# Substitutions in a helical minibinder against SlyA

The target is the transcriptional regulator SlyA from Alphaproteobacteria, and the sequence used may represent a single domain. The binding site is largely helical, with adjoining loops and strands.

Target sequence: MHPFNNIDTSTLPPNRQSQIDPVGYLIGDVSRMIRTVYDRRVEPMGLTRAQWRVITRLNRLENCTQTELATELEIEKPTLGKLIERLEAKGWVGRRSDPCDARSKIVYLTSAALPLLQAMHNEAEEVVTGIFAGVSAEEVKRLYAILDHIKSNLSIMLDEHHKVEA

Starting minibinder, 81 residues: KKLSKKELRKLLKELDEFNDKMMLIFNIIDFMIKEFFKSLGSGGEKSKEFKSAMSFLKDMKNMFYMMYLKARHKIKEMLNQ

A model of the two together, with the target as the first chain:
Amino acid sequence: MHPFNNIDTSTLPPNRQSQIDPVGYLIGDVSRMIRTVYDRRVEPMGLTRAQWRVITRLNRLENCTQTELATELEIEKPTLGKLIERLEAKGWVGRRSDPCDARSKIVYLTSAALPLLQAMHNEAEEVVTGIFAGVSAEEVKRLYAILDHIKSNLSIMLDEHHKVEA
Amino acid sequence: KKLSKKELRKLLKELDEFNDKMMLIFNIIDFMIKEFFKSLGSGGEKSKEFKSAMSFLKDMKNMFYMMYLKARHKIKEMLNQ
């Protein structure tokens, strides 16, 4: 759920409309659209969007519990369980008992998933090439630097917010 | 002899950073090839030479990325132990 996706600015006074950062809205839109384009490109590989989300998240995360993974994907635990069962049946995902809590299962990618990860990487590279068509290499480098700076500022703001709440 | 989980996480981070640098180098080479053939006129990027160079670069990138995936998988297996 994106906190800015449902902001309606049409009812704001003109001064407040100018105070809402249109670059922020555009960043959100671009991010969502990139994900949609990528999802469409990997869908013909025989996996549902939900299955690709599981694989992508497991690749990013250290091996984590099924509950933690469900939280990360923002889906119900029984729904995730069925997705994992299907991926397990294909040999791409494994589960083992959590040594710290026998009621908990640790979910991980198997080596059989590596060709899928390679294919996902290849599609991601094609998407990146396509989205920057007509944008110079210098402009891409500048965009990266700007976004990295913004990310650094956000990290600081998140740390300050966290300290105040503690 | 056996790396701690903290040391394995550091190694994983370093491997990921190394891969980022390698992919950046490959992207720079991609850019240079495209700019060179683009400078030859509107037909340059349709030539057999361009297509061969881009195919070779793609094969090299794929080989390095699979090596990265295998190394990364091994480290994650060790973390799972």

All structures here are models, and computation rather than experiment decides whether a substitution strengthens binding, weakens it or leaves it unchanged.

The starting binder makes its contacts mainly through helix 2, which lies against the target helix bearing L114, L117 and Q118 and reaches the loop around target E62. Each design modifies the parent, meaning the best sequence so far. Substitutions always refer to the binder.

## Design 1: L69Y/K70E/L79P

All three positions lie in helix 2. L69 packs against target L114, L117 and Q118, K70 grazes L114, and L79 rests on target E62.

Predicted binding is far weaker, and no reliable pose emerges. Tyrosine may be too bulky for the leucine's place, while proline removes a backbone NH and tends to disrupt a helix. Either could be responsible.

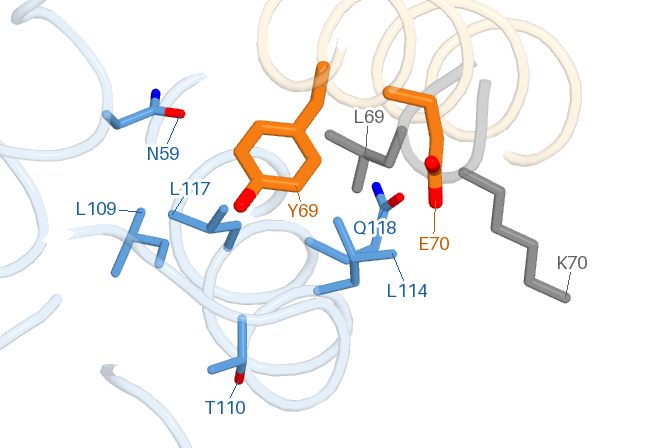
L69Y and K70E near target L114, L117 and Q118, with old side chains in gray, new ones in orange and target residues in blue. Only one of the repeated predictions is pictured each time, with dashes for its possible hydrogen bonds; the text goes by what most predictions agree on, which may be fewer bonds.

## Design 2: N62S/L69F

Binder N62, in helix 2, only brushes target Q118 and N122. L69, with its contacts to target L114, L117 and Q118, becomes phenylalanine.

Computed binding goes down sharply, leaving the binder without a well-defined position. Phenylalanine keeps the hydrophobic character of leucine, so a poorly fitting ring is a plausible cause, although the serine may contribute.

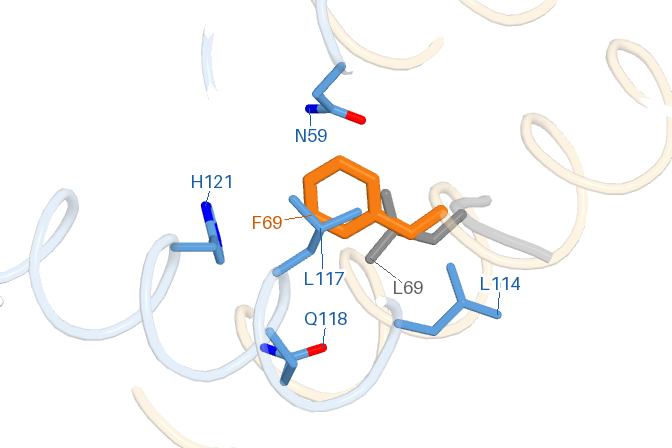
L69F beside target L114, L117, Q118 and H121.

## Design 3: K58E/N62S/Y65G

Along helix 2, K58 has no persistent contact, N62 lightly touches target Q118 and N122, and Y65 packs on target Q118 and H121.

The substitutions are predicted to destabilize the complex severely, and the pose becomes uncertain. Glycine removes the whole aromatic packing surface and favors helices poorly, making Y65G the likeliest culprit.

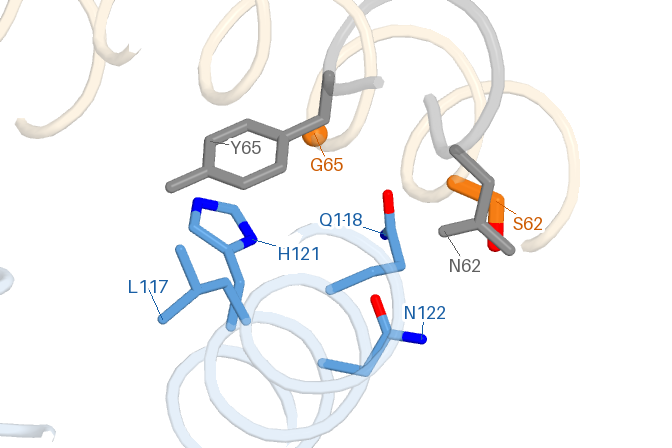
Y65G and N62S opposite target Q118, H121 and N122.

## Design 4: N27R/D30M/N80R

In helix 1, N27 skims target E125 and D30 makes no steady contact. N80, at the end of helix 2, packs on target R96, hydrogen-bonds to it through the backbone, and also hydrogen-bonds to target N63.

Predicted affinity is higher, and this design becomes the parent. R80 packs on target Y108, though it also brings its positive charge close to R96. R27 still only skims E125, and M30 has no steady partner. The contacts do not clearly explain the gain, but exchanging an acid for a neutral residue and adding arginine may suit the acidic surface around E125.

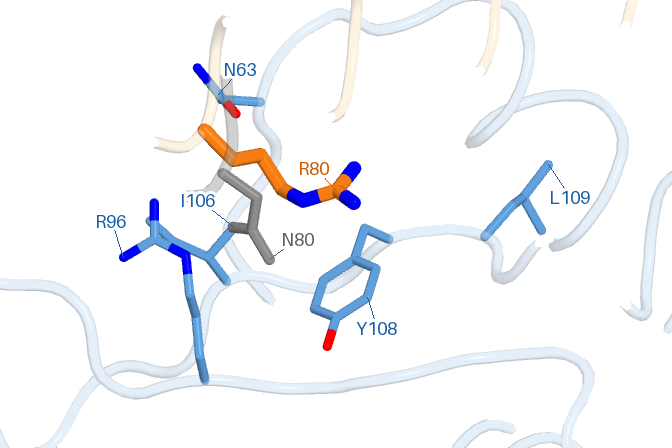
N80R among target N63, R96 and Y108.

## Design 5: Y65D/M66Q/R80N

Y65 packs on target Q118 and H121, and its neighbor M66 on target L114 and Q118. R80, which lies against target Y108, reverts to asparagine.

The modelled interaction gets much weaker, with no dependable pose. Asparagine at 80 was compatible with the starting interface, so suspicion falls on replacing two packing side chains with polar ones.

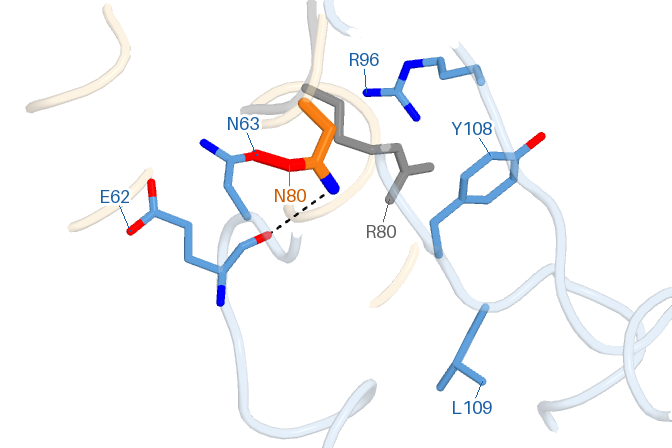
R80N near target N63, R96 and Y108.

## Design 6: L69Y/R80H

L69 sits against target L114, L117 and Q118, while R80 lies on target Y108 near R96.

Predicted affinity is far lower, and the binder cannot be placed with confidence. Histidine has less reach than arginine, but the recurring feature is a ring at 69, now present in three designs that lose their pose.

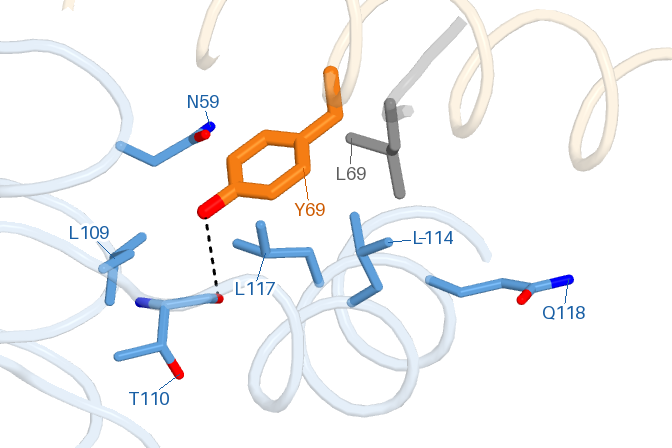
L69Y with target N59, L114, L117 and Q118.

## Design 7: L69I/L79K

L69, packed on target L114, L117 and Q118, becomes its isomer isoleucine. L79, resting on target E62, becomes lysine.

Computed binding falls steeply, although a pose survives. I69 touches L114 and Q118 but not L117, and K79 forms no lasting contact despite the nearby glutamate. Hydrogen bonds also disappear between binder N62 and target Q118, and from binder R72 and K76 to target N59. Isoleucine branches closer to the backbone and may pack less deeply, while the lysine appears to give up packing without gaining a salt bridge.

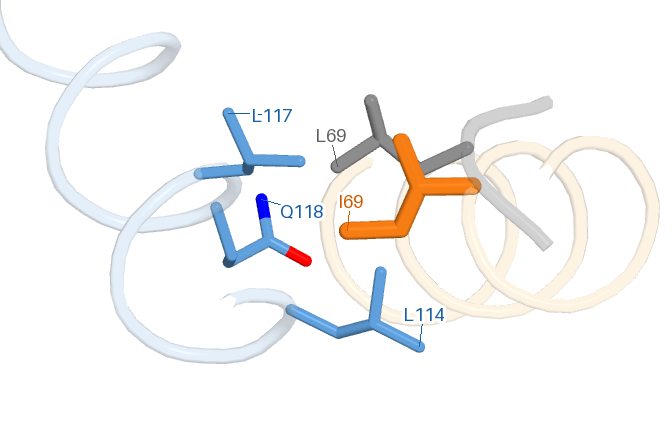
L69I against target L114, L117 and Q118.

## Design 8: I28M/Y65Q/K76M

I28, in helix 1, has no regular partner. Y65 covers target Q118 and H121, and K76 hydrogen-bonds to the backbone of target L58, N59 and L61.

Predicted binding is much weaker, and no convincing pose remains. The lysine's ammonium group suits the backbone carbonyls exposed where a target helix ends, and methionine cannot donate those bonds. Losing the ring at 65 probably adds to the cost.

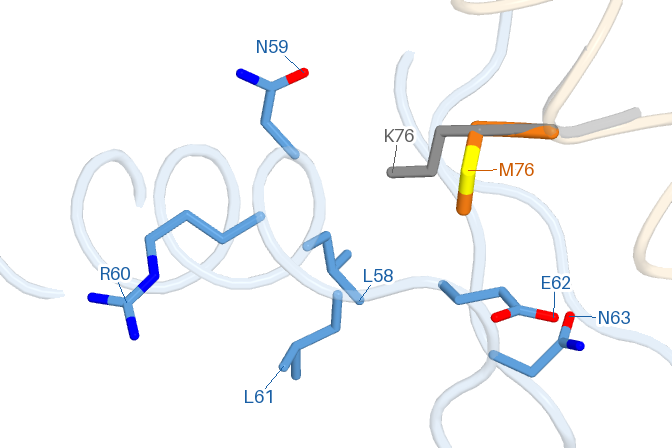
K76M near target L58, N59 and L61, with the variant laid onto the parent's pose.

## Design 9: L24A/N62L/L79D

L24, in helix 1, makes no steady contact. In this parent, binder N62 has a backbone hydrogen bond with target Q118 and another hydrogen bond to target N122. L79 packs on target E62.

The modelled interaction gets far weaker and loses its defined pose. Leucine offers no side-chain hydrogen bond to N122, and aspartate at 79 would put a negative charge beside a glutamate.

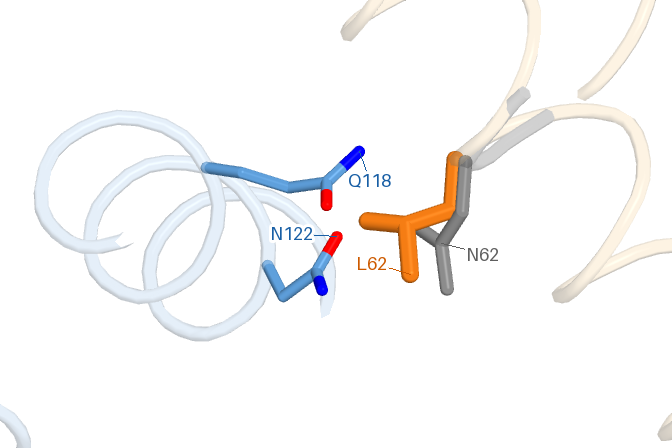
N62L beside target Q118 and N122, superimposed on the parent's pose.

## Design 10: R9K/N62L/R80V

R9, in helix 1, packs on target E62 and forms a salt bridge with it. Binder N62 bonds with target Q118 and N122, and R80 contacts target Y108.

These changes are predicted to destabilize the complex greatly, and the pose is unreliable. Lysine preserves the charge at 9, so the likelier causes are the lost amide at 62 and a valine that may be too short to reach Y108.

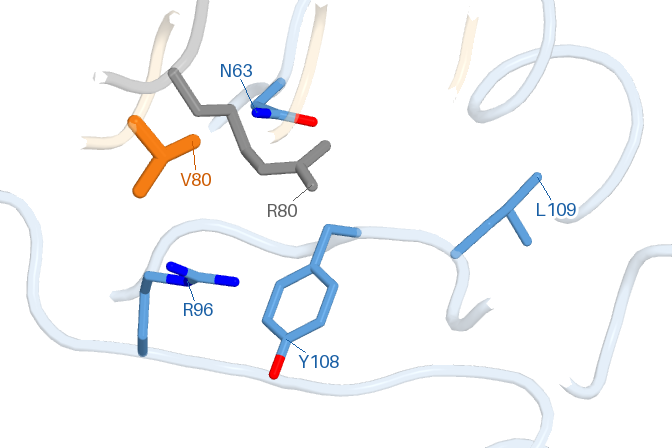
R80V near target N63, R96 and Y108.

## Design 11: R9F/R27M/K70E

R9 is salt-bridged to target E62, R27 grazes target E125, and K70 packs on target L114.

Predicted affinity is essentially unchanged, and the parent is kept. F9 packs on E62 without a salt bridge, E70 barely reaches L114, and M27 brushes target V128 and V140. Binder N62 loses its backbone bond with target Q118, but helix 1 gains packing, with I28 on target V140 and K141, and F31 on target A137.

Gains and losses may cancel. The salt bridge appears dispensable in this setting, and tolerance of K70E suggests that it was not the main problem in design 1.

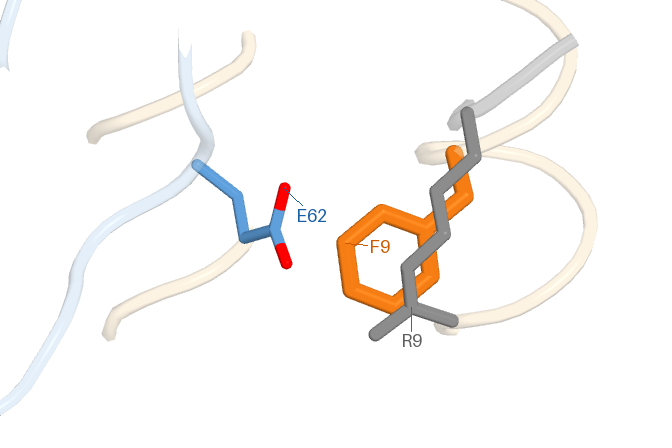
R9F next to target E62.

## Design 12: I28R/F31K/R72K

Neither I28 nor F31 steadily contacts the target in the parent. R72, in helix 2, hydrogen-bonds to target N59, including its backbone.

Computed binding drops heavily, with no trustworthy pose. Lysine retains the charge at 72 but lacks arginine's reach and its spread of hydrogen-bond donors. The new positive charges on helix 1 may also be poorly suited to the nearby target surface, which includes V140 and K141.

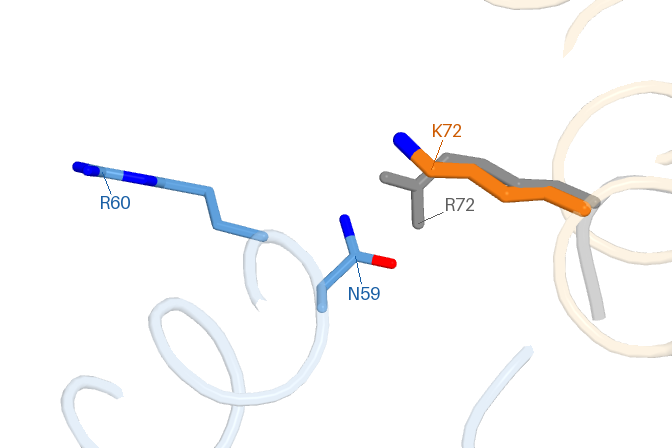
R72K near target N59 and R60, overlaid on the parent's pose.

## Design 13: L24I/F31V

L24 and F31 lie two turns apart on helix 1, and neither has a persistent target contact.

The modelled interaction gets stronger, and both substitutions pass into the new parent. I24 packs on target Y144 and V31 on target A137. Between them, the unchanged R27 now hydrogen-bonds to the backbone of target E125, and both bonds to and packs on target T129. The smaller residue at 31 may let helix 1 settle closer, though its effect cannot be separated from that of I24.

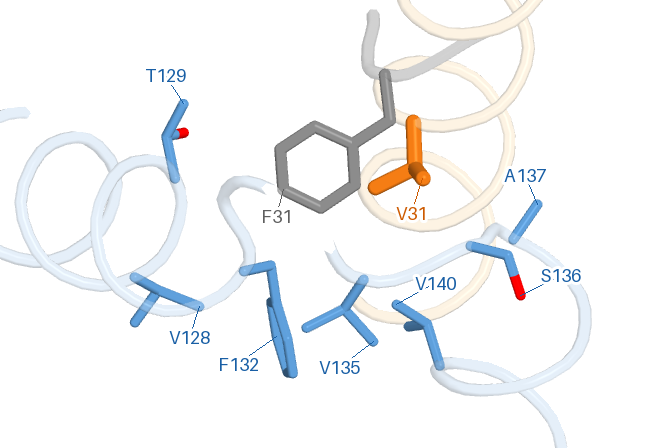
F31V facing target F132, A137 and V140.

## Design 14: R9E/L69G/R72W

R9 pairs with target E62, L69 packs on target L117 and Q118, and R72 hydrogen-bonds to target N59.

Predicted binding is far weaker, and the binder has no settled pose. Each change has a plausible cost: glutamate should repel E62, glycine leaves a gap in the packing, and tryptophan is unlikely to reproduce the arginine's bonds.

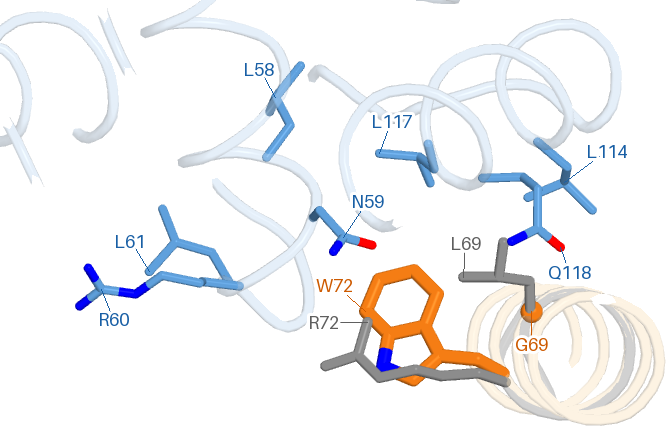
R72W and L69G near target N59, L117 and Q118, placed on the parent's pose.

## Design 15: R27K/K70R

In this parent, R27 forms a salt bridge with target E125, hydrogen-bonds to its backbone and to T129, and packs on target V128, T129, F132 and Y144. K70 rests on target L114.

Predicted affinity is lower, so the parent stays. R70 still packs on L114, but K27 only grazes E125. Binder I24, I28 and V31 also lose their packing on target Y144, K141 and A137, respectively. This points to position 27, where the flat guanidinium group seems to anchor helix 1 in a way that positive charge alone does not.

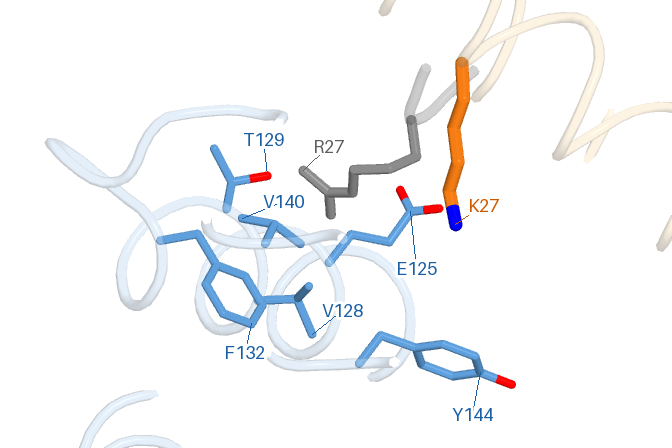
R27K among target E125, V128, T129, F132 and Y144.

## Design 16: M66Q/R72I/L79I

On helix 2, M66 packs on target L114 and Q118, R72 bonds to target N59, and L79 touches target E62.

Computed binding goes down markedly, and no pose is well supported. Isoleucine cannot make the side-chain hydrogen bonds at 72, and glutamine is probably a poorer partner for L114 than methionine. Even the mild-looking L79I cannot be ruled out.

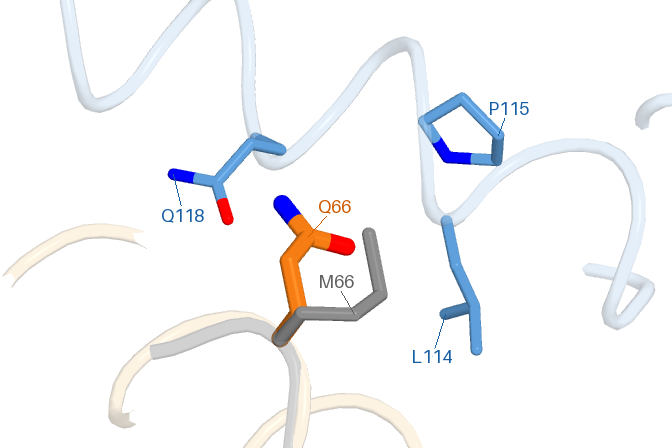
M66Q near target L114, P115 and Q118, aligned to the parent's pose.

## Design 17: I29G/M54I/Y65F

I29 in helix 1 and M54 in helix 2 have no steady target contacts. Y65 packs on target Q118 and H121.

The substitutions are predicted to stabilize the complex, and all three are kept. F65 retains the packing on Q118 and H121, while G29 and I54 still lack steady contacts. Nearby, binder K61 gains a hydrogen bond to target H121, and binder N62 packs on target Q118. The ring seems to matter more than its hydroxyl, although the gain could also come indirectly from positions 29 and 54.

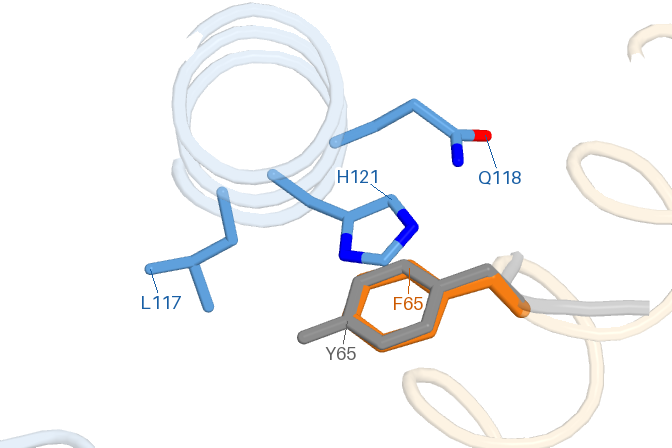
Y65F against target L117, Q118 and H121.

## The resulting binder

Design 17 is the best overall, with a confidently modelled interface and predicted binding far stronger than at the start. It carries L24I/N27R/I29G/D30M/F31V/M54I/Y65F/N80R.

Final sequence: KKLSKKELRKLLKELDEFNDKMMIIFRIGMVMIKEFFKSLGSGGEKSKEFKSAISFLKDMKNMFFMMYLKARHKIKEMLRQ

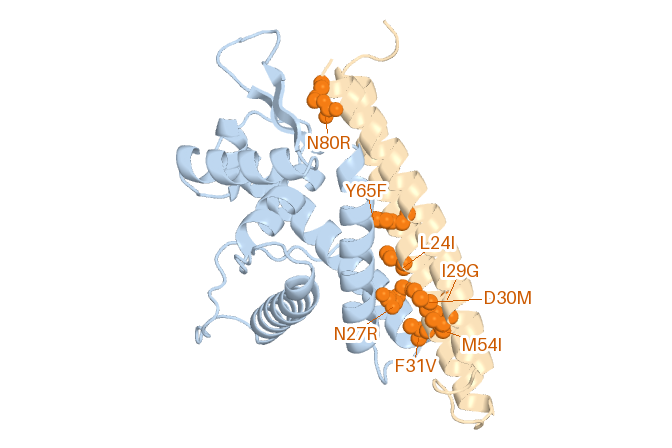
The final complex, with the target in pale blue, the binder in pale orange and side chains that differ from the start as orange spheres.

## What this target wants from a binder

The predictions favor a closely fitted helix 2, with an aromatic ring at 65 against target Q118 and H121, methionine at 66 against target L114, and leucine at 69 against target L117 and Q118. Around these sit hydrogen-bond donors: K61 for target H121, N122 and E125, R72 for target N59, and K76 for the backbone of target L58, N59 and L61. Asparagine is favored at 62, leucine at 79 against target E62, and arginine at 80 against target N63 and Y108.

They also favor extending the interface along helix 1. Arginine at 27 bonds to target E125 and T129, flanked by aliphatic residues at 24, 28 and 31 that pack on target Y144, K141 and A137. Positions 9 and 70 appear more tolerant.

The models argue against rings, isoleucine or glycine at 69, loss of the ring at 65, loss of the donors at 72 and 76, lysine for arginine at 27 or 72, and acids facing target E62. Because every design changes several residues at once, these preferences are inferences from the combined pattern.